# Trials at a phenylalanine-centered helical site

The most distinctive feature of this site was an exposed phenylalanine, a greasy aromatic patch near the end of a target helix with an acidic stretch just before it. The target was an AsnC family transcriptional regulator from Variovorax, and the sequence shown may be only one of its domains. All structures and binding outcomes here were calculated; nothing was measured.

Target sequence: MSTDALAFCLDLGRAHASLTLKLDDDLGAFHGLNFADFTLLYMLLRAEQGRMPMVELARTLGLSMSALIRKMVLLEKTGLAERVEGSGNDTRRHAALRSGGRQLVRDAVTTVEAHCKEAVRCVDQRQLADAHELLRAL

Starting binder sequence: VEELKRQYRLIETLVKEFVAGGGEDRAALREIKELSRDFQYDLLVARAEAERDGSPEARRAVAELDELYPRFKATLAEFKQGIAEAARRN

Folding the sequences together gives this model.
Amino acid sequence: MSTDALAFCLDLGRAHASLTLKLDDDLGAFHGLNFADFTLLYMLLRAEQGRMPMVELARTLGLSMSALIRKMVLLEKTGLAERVEGSGNDTRRHAALRSGGRQLVRDAVTTVEAHCKEAVRCVDQRQLADAHELLRAL
Amino acid sequence: VEELKRQYRLIETLVKEFVAGGGEDRAALREIKELSRDFQYDLLVARAEAERDGSPEARRAVAELDELYPRFKATLAEFKQGIAEAARRN
């Protein structure tokens, strides 16, 4: 019996929710973060000079611009990230990681990696690679 | 700053009692996690506000928070170890 699209999407939603619950618990207790904010800050950590255009960040995170702006307001209050004006040939508003945010994310990566490894502990490398390729296509 | 120090001392006390009790008190575990999350948020906000202020008073507050944070992280490490030890018993 073949898997249908509805069943797949429902299972994707459950798997994400289950992992997020566990990550939010530990990220909160040990790093003062939730997984959604960790994801945002991690994208900035990997970006050139710790910054990227707001429109690109929203697309990458799967967020509306309004949702991203609301997150940035909270991250600015904690001093972890900020919005900066574009300059030179790129006039778009950018999200930028601040030094405190950089340090916090670097510290939190170990916690997140441990949970991710546990979540896929029974998945062989071929299955994991196939699943990753599938998720990137969505 | 003084409110954050009080919060830290409460968390430290609760962690020591949790660990001494074998790390099995689920209500304490949940309470410590909630207090830890709230403390870290409040500390980050306070530090960010003090940095923006920049006055001599604010700079002293930043220094005090930067001294407090490593002690708090050490307390969290003790908490994490207590959790791990309890899990190994089960």

The phenylalanine was target Phe30. In the starting model, binder helix 3 covered it with Leu76, Phe79 and Lys80. Binder helix 2 ran along the rest of the site: Lys33 paired with target Asp25, Ser36 and Gln40 reached the backbone around Ala29, and Leu44 rested on target Thr78 and Leu80. Each trial was built on the template, meaning the best design so far.

## Trial 1: Val45Asp

The mutation Val45Asp was predicted to underperform the template by a wide margin, so the starting design remained the template. On helix 2, Val45 had packed against target Lys77. With Asp45 the model found no reliable placement for the binder, so there was no new contact to read. Burying a charge where a small greasy side chain had sat probably cost more than any attraction to Lys77 returned.

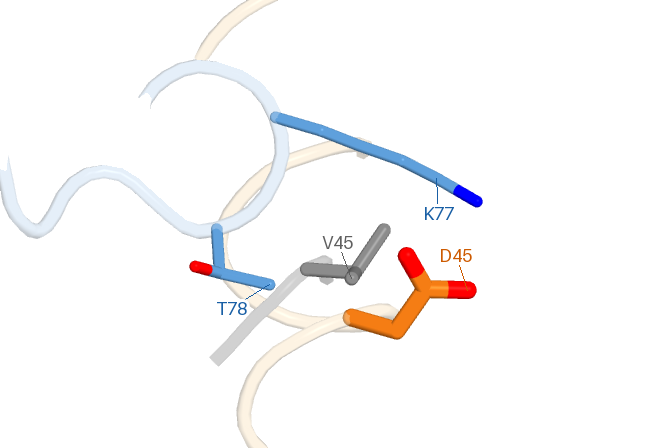
Close-up of Val45Asp near target Lys77 and Thr78, with the old side chain gray, the new one orange and the target's residues blue. The close-ups each come from a single predicted structure, whose polar contacts are dashed; the text counts only contacts that most of the models share.

## Trial 2: Tyr8Phe and Tyr69Leu

The pair Tyr8Phe and Tyr69Leu was predicted to be destabilizing for binding, and the template stayed unchanged. Tyr8, on helix 1, had no steady target contact before or after. Tyr69, on helix 3, had only grazed target Leu104, and Leu69 lost even that. The loss of this marginal touch may have contributed, but the contacts hardly explain the result.

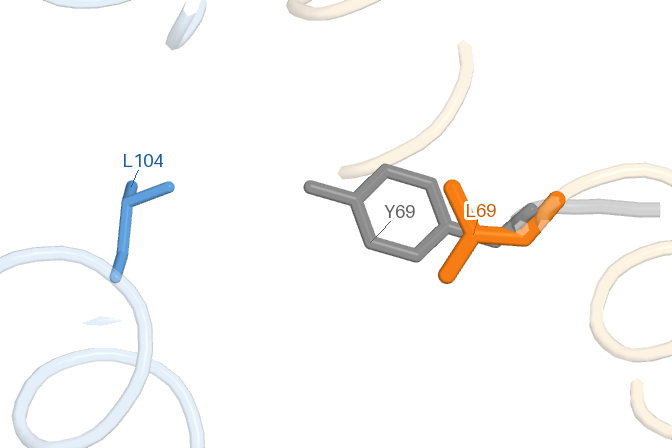
Close-up of Tyr69Leu, with target Leu104 drawn.

## Trial 3: Ser36Asn, Gln40Trp and Tyr69Lys

With Ser36Asn, Gln40Trp and Tyr69Lys made together, the modelled interaction with the target was strengthened, and this design became the template. On helix 2, Asn36 still packed on target Ala29 but lost its predecessor's backbone hydrogen bond. Trp40 kept a hydrogen bond to the Ala29 backbone and added packing on Phe30 to that on His31 and Gly32. Lys69 touched nothing steadily. Elsewhere, binder Arg37 paired with target Asp25, and Lys73 with Asp107. The broad aromatic face of Trp40 plausibly suited Phe30, though the trial could not separate its effect from the others.

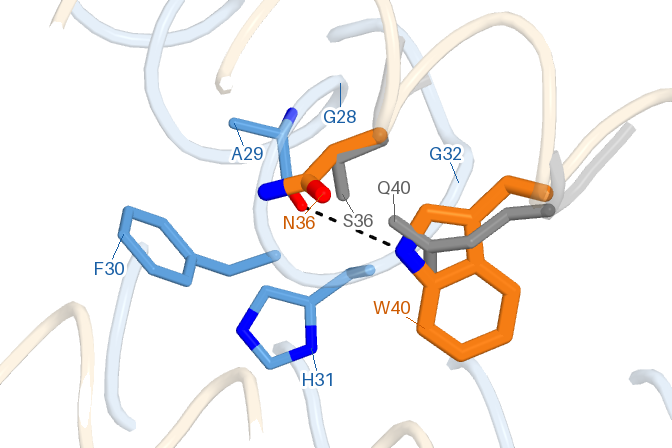
Close-up of Gln40Trp and Ser36Asn, with target Gly28, Ala29, Phe30, His31 and Gly32 drawn.

## Trial 4: Glu34Asp and Ala58Gly

Glu34Asp and Ala58Gly together were flagged as a possible affinity gain by the prediction, and the double mutant became the template. Neither position, the first on helix 2 and the second on helix 3, had a steady target contact before or after. The visible change was at binder Arg30, which now formed a salt bridge with target Asp25. That added charge pairing may have helped, but nothing showed which mutation brought it about.

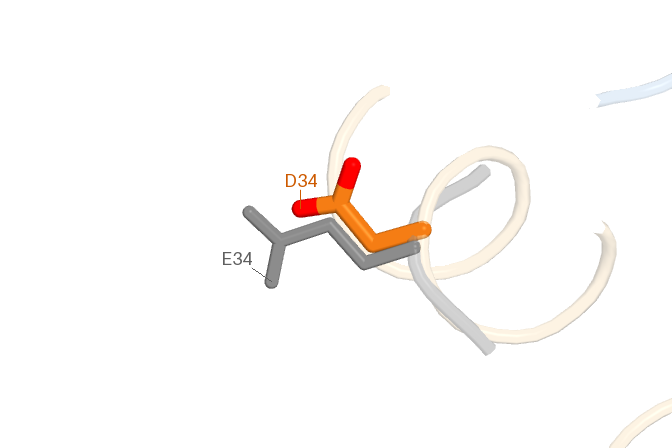
Close-up of Glu34Asp, with no target residue close enough to be drawn.

## Trial 5: Glu31Arg

Once Glu31Arg was introduced, the predicted interaction between binder and target strengthened, and the mutation was carried into the template. Residue 31, on helix 2, made no steady contact as either Glu or Arg, so direct contacts do not explain the gain. One tentative reading is long-range charge: a positive residue should be more welcome than a negative one near the acidic stretch around target Asp25.

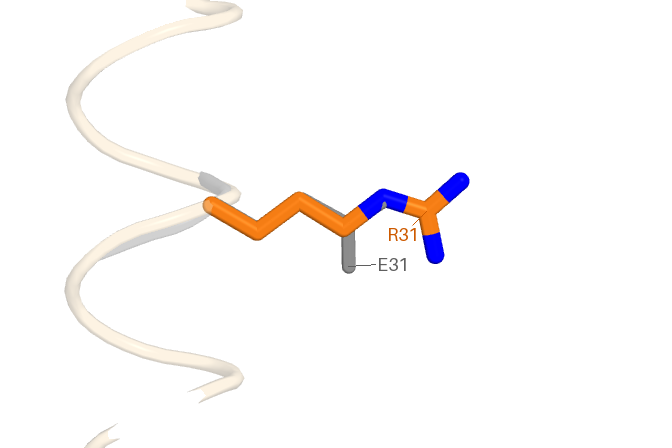
Close-up of Glu31Arg, with no target residue close enough to be drawn.

## Trial 6: Leu44His, Glu51Phe and Ile83Leu

For Leu44His, Glu51Phe and Ile83Leu, the predicted binding verdict was worsened, and the template stayed as it was. On helix 2, Leu44 had packed on target Thr78 and Leu80; His44 kept Thr78 but exchanged Leu80 for Leu104. Glu51 had paired with target Arg98, which Phe51 only grazed. On helix 3, residue 83 brushed Phe30 either way. The lost charge pair at Arg98 may have contributed, but the mutations were not separated.

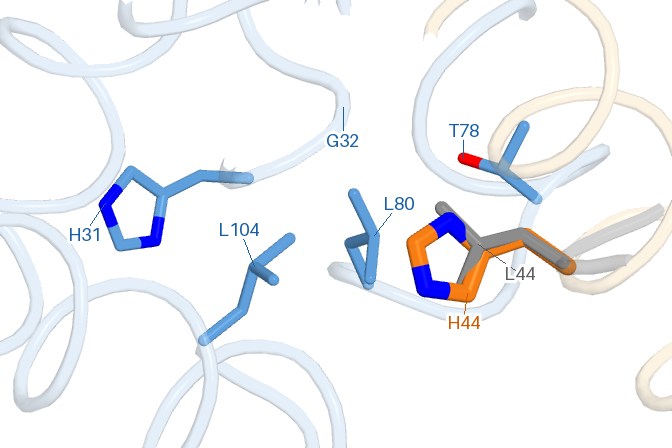
Close-up of Leu44His, with target His31, Gly32, Thr78, Leu80 and Leu104 drawn.

## Trial 7: Gly23Ala and Lys80Gln

The variant with Gly23Ala and Lys80Gln was predicted to match the template, which was kept. Gly23 lay in a loop away from the target, and Ala23 made no steady contact either. On helix 3, Gln80 packed on target Phe30 as Lys80 had. The retained packing suggests that a positive charge was not essential at position 80.

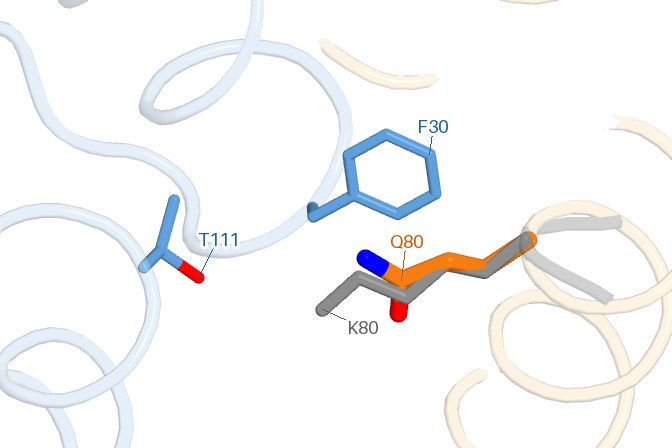
Close-up of Lys80Gln, with target Phe30 and Thr111 drawn.

## Trial 8: Leu44Val, Glu51Asp and Ile83Val

Leu44Val, Glu51Asp and Ile83Val were together predicted to be strongly destabilizing for binding, leaving the template in place. Val44 held on to target Thr78 but lost Leu80. Asp51 kept the negative charge of Glu51 yet lost target Arg98, and Val83 lost the faint touch on Phe30. Binder Trp40, Tyr41 and Val45 also gave up contacts. All three replacements were smaller, and the shortened reach plausibly loosened the interface.

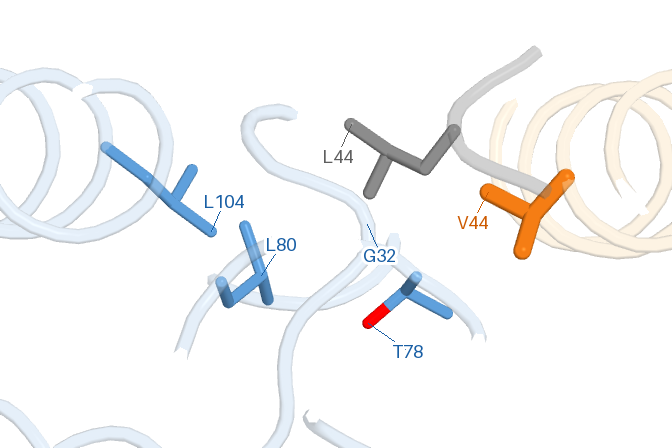
Close-up of Leu44Val, with target Gly32, Thr78, Leu80 and Leu104 drawn.

## Trial 9: Lys33Arg and Asn36Met

With Lys33Arg and Asn36Met made, the modelled interaction was badly undermined, and the template was retained. In the template, Lys33 bridged target Asp25 and Asp26 and packed on Ala29, while Asn36 packed on Ala29 and hydrogen-bonded to its backbone. The variant settled into no dependable position. Met36 could not replace the polar side chain's hydrogen bond, a possible cause, but the part played by Arg33 remained unknown.

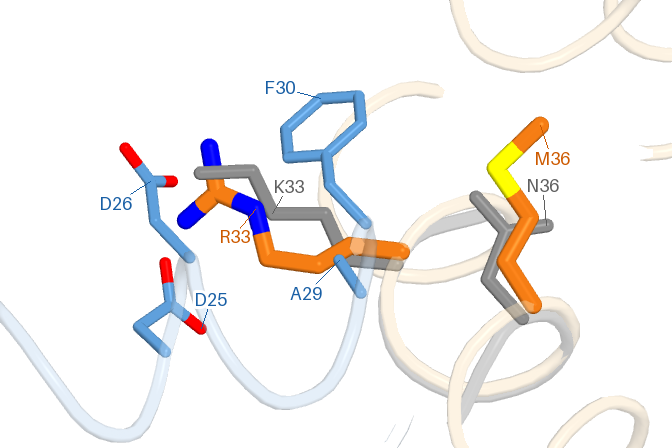
Close-up of Lys33Arg and Asn36Met, laid onto the earlier design's pose, with target Asp25, Asp26, Ala29 and Phe30 drawn.

## Trial 10: Arg30Phe, Leu44Phe and Lys80Asp

Arg30Phe, Leu44Phe and Lys80Asp drew a prediction of possible affinity loss, and a large one; the template did not change. Arg30 had paired with target Asp25, Leu44 had packed on Thr78 and Leu80, and Lys80 had covered Phe30. No trustworthy pose emerged for the variant, so its contacts could not be compared. Removing Arg30's positive charge beside Asp25 was one likely cost among three changes.

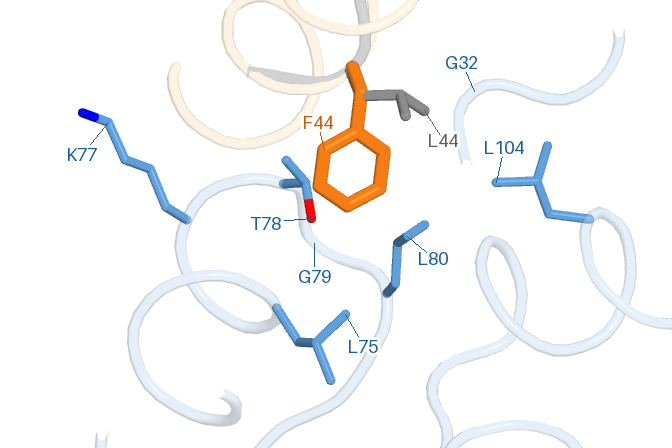
Close-up of Leu44Phe, laid onto the earlier design's pose, with target Gly32, Leu75, Lys77, Thr78, Gly79, Leu80 and Leu104 drawn.

## Trial 11: Lys33Phe

Once Lys33Phe was introduced, the predicted interaction weakened severely, so the template stood. This mutation was tested alone. Lys33 had bridged target Asp25 and Asp26 and packed on Ala29; Phe33 merely packed on Asp25. Binder Asn36 also lost its hydrogen bond to the Ala29 backbone. An uncharged aromatic ring cannot form a salt bridge with the acidic pair, which probably accounts for much of the loss.

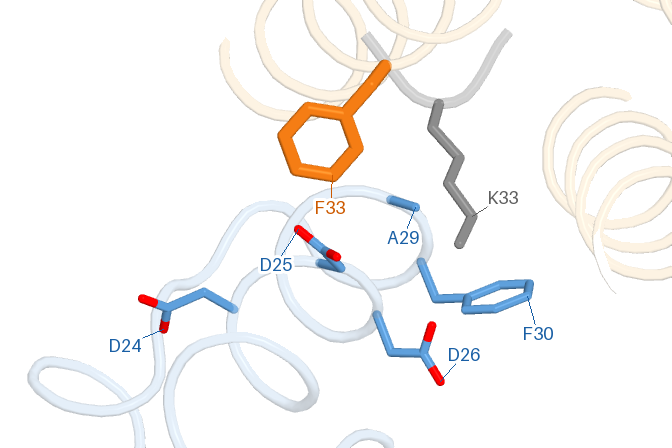
Close-up of Lys33Phe, with target Asp24, Asp25, Asp26, Ala29 and Phe30 drawn.

## Trial 12: Leu44Val and Phe79Gln

The predicted binding verdict for Leu44Val and Phe79Gln was much worsened, and the template was kept. The whole binder shifted in the model. Val44 had no steady target contact, whereas Leu44 had packed on Thr78 and Leu80. On helix 3, Gln79 still packed on target Phe30, but a polar side chain is probably a poorer partner for that ring than Phe79. The two effects could not be separated.

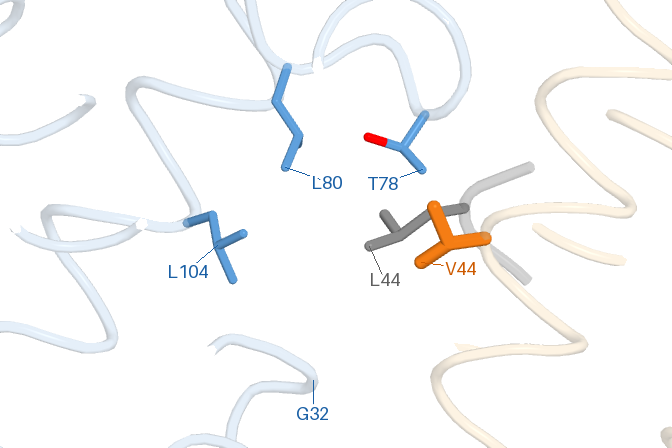
Close-up of Leu44Val, with target Gly32, Thr78, Leu80 and Leu104 drawn.

## Trial 13: Leu44Met

Leu44Met, tested alone, was predicted to match the template, which was left as it was. Met44 kept the packing on target Thr78 and Leu80 and added Gly32, while binder Val45 lost its contact with Thr78. Met is greasy and similar in size to Leu, which probably explains why it was tolerated.

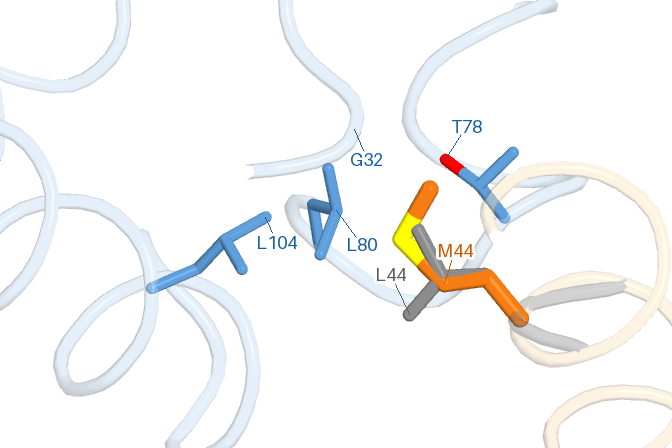
Close-up of Leu44Met, with target Gly32, Thr78, Leu80 and Leu104 drawn.

## Trial 14: Arg37Tyr, Leu44Ser and Lys80Arg

Arg37Tyr, Leu44Ser and Lys80Arg were predicted to be strongly destabilizing for binding, and the template remained. Tyr37 packed on target Gly28, as Arg37 had, and also on Gly32. Ser44 kept Thr78 but lost Leu80. Arg80 stayed on Phe30 and gained a hydrogen bond to Thr111. Those gains did not rescue the design; small, polar Ser44 was probably a poor fit for the greasy contact at Leu80.

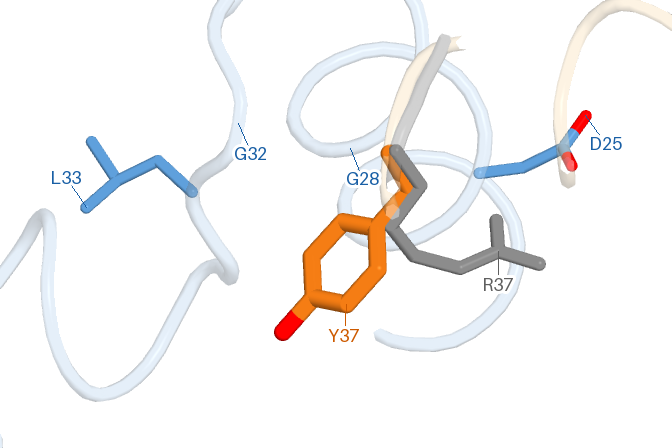
Close-up of Arg37Tyr, with target Asp25, Gly28, Gly32 and Leu33 drawn.

## Trial 15: Leu76Trp, Phe79Val and Lys80Asp

With Leu76Trp, Phe79Val and Lys80Asp in place, the computed interaction was severely undermined, and the template held. All three sat on helix 3 and had packed on target Phe30. Trp76 kept that contact and added Ala29, but Val79 lost Phe30 and Asp80 barely reached it. Reduced cover over the aromatic ring likely outweighed the extra contact from Trp76.

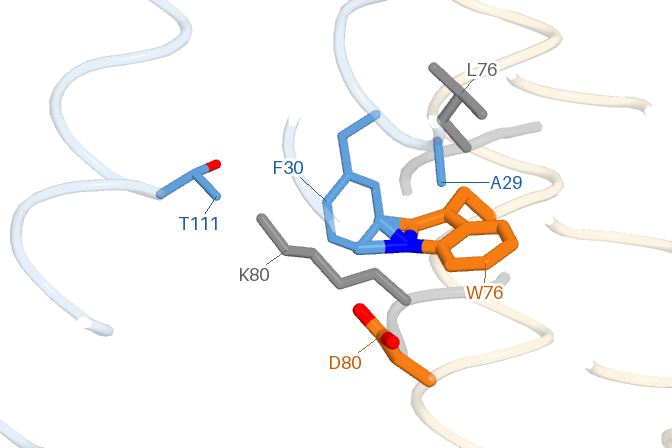
Close-up of Leu76Trp and Lys80Asp, with target Ala29, Phe30 and Thr111 drawn.

## Trial 16: Lys33Met and Glu51Pro

Lys33Met and Glu51Pro were flagged by the prediction as a possible affinity loss, again large, and the template was unchanged. Lys33 had paired with target Asp25 and Asp26, and Glu51 with Arg98. The model could not place the variant with confidence. Both mutations removed a charge that had faced its opposite, a plausible reason for the loss, though their shares were unknown.

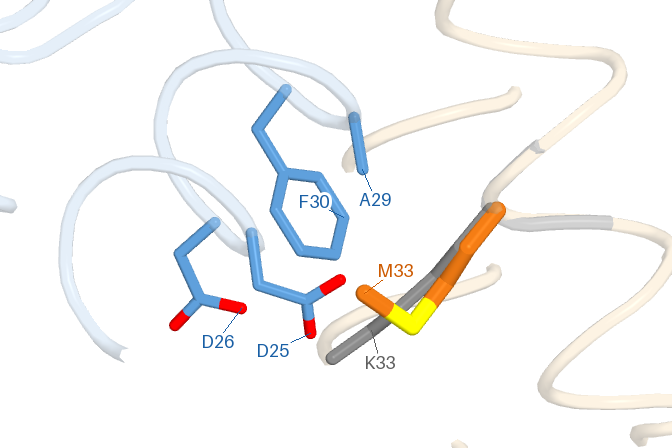
Close-up of Lys33Met, laid onto the earlier design's pose, with target Asp25, Asp26, Ala29 and Phe30 drawn.

## Trial 17: Lys33Asn and Leu76Tyr

Once Lys33Asn and Leu76Tyr were introduced, the predicted interaction weakened greatly, and the template persisted. Asn33 was polar but uncharged, so it could not replace the salt bridges to target Asp25 and Asp26, a likely cost. Leu76 had packed on Phe30. The variant's position was too uncertain to show what Tyr76 did there.

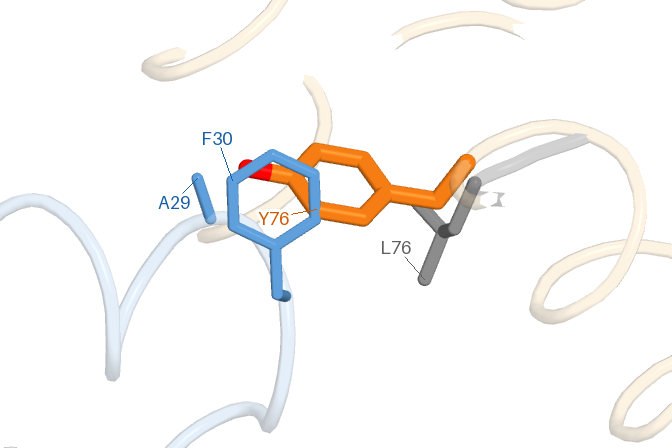
Close-up of Leu76Tyr, laid onto the earlier design's pose, with target Ala29 and Phe30 drawn.

## Trial 18: Leu10His and Asn36Ala

The predicted verdict for Leu10His and Asn36Ala was worsened binding, so the template stayed. Residue 10, on helix 1, had no steady target contact in either form. Ala36 still packed on target Ala29 but lost Asn36's hydrogen bond to that residue's backbone. This loss may explain the decline, although Leu10His was not tested apart from it.

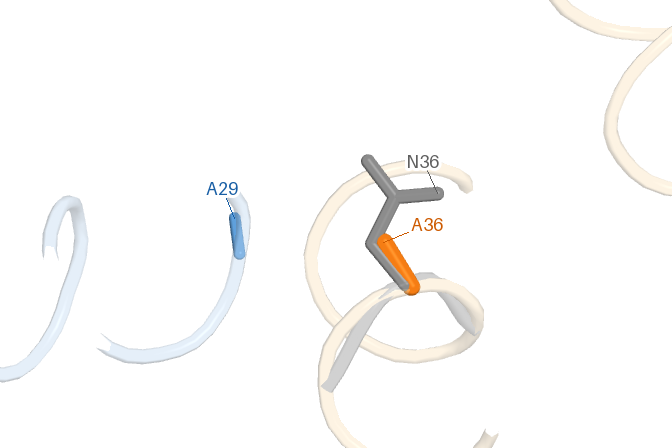
Close-up of Asn36Ala, with target Ala29 drawn.

## Trial 19: Lys73Glu

Lys73Glu, made alone, was predicted to match the template, which was not replaced. On helix 3, Lys73 had formed a salt bridge with target Asp107; Glu73 placed a like charge near it instead. Repulsion would ordinarily be expected to hurt, so the contacts do not explain the steady result. The salt bridge perhaps contributed little to predicted binding.

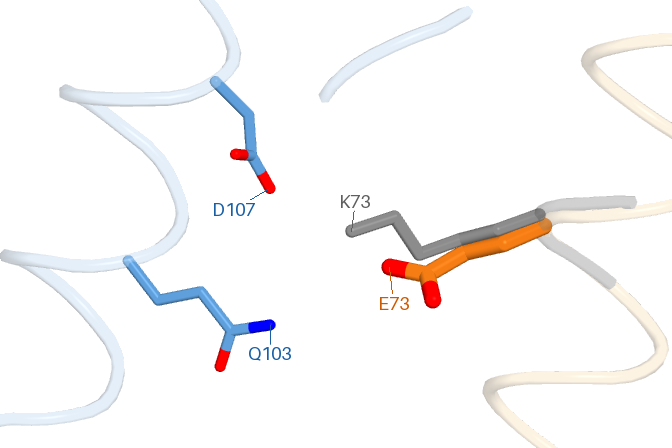
Close-up of Lys73Glu, with target Gln103 and Asp107 drawn.

## The best design

The overall best was the template set in trial 5, carrying Glu31Arg, Glu34Asp, Ser36Asn, Gln40Trp, Ala58Gly and Tyr69Lys. It was predicted to bind far better than the starting design, with a confidently modelled interface.

Best binder sequence: VEELKRQYRLIETLVKEFVAGGGEDRAALRRIKDLNRDFWYDLLVARAEAERDGSPEGRRAVAELDELKPRFKATLAEFKQGIAEAARRN

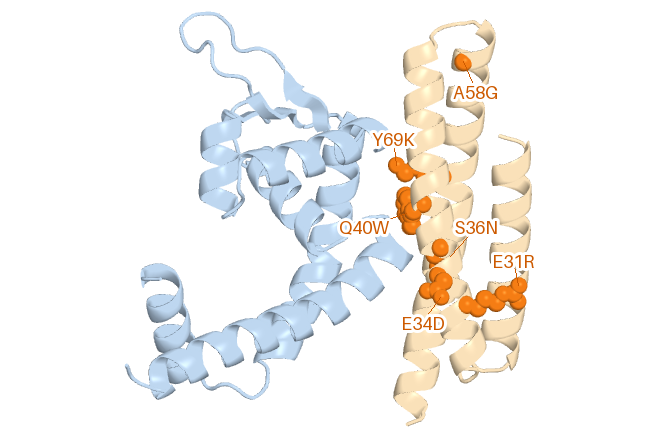
The whole final complex, with the target pale blue, the binder pale orange and the side chains that differ from the start shown as orange spheres.

## What this target wants from a binder

The predictions favored a positive side chain facing target Asp25 and Asp26. Lysine at binder position 33 was the clearest case: Phe alone was far worse, and Met, Asn and even Arg appeared only in losing combinations. Arg30 probably supported the same acidic patch.

Around target Ala29 and Phe30, they favored Asn36, with its backbone hydrogen bond, and the broad Trp40, although Trp40 was only tested alongside other mutations. Leu76 and Phe79 supplied greasy cover for Phe30, and every set that altered them lost. Position 80 looked more flexible: Gln was tolerated, while Asp occurred only in losing sets.

Against target Thr78 and Leu80, position 44 favored a long, greasy side chain. Leu and Met were predicted equal, whereas Val, His, Phe and Ser all came in losing combinations. At neighboring position 45, a buried negative charge was strongly disfavored. Glu51 opposite target Arg98 seemed worth keeping, though its replacements were never tested alone. Position 73 tolerated a reversal of charge, so its salt bridge appeared dispensable.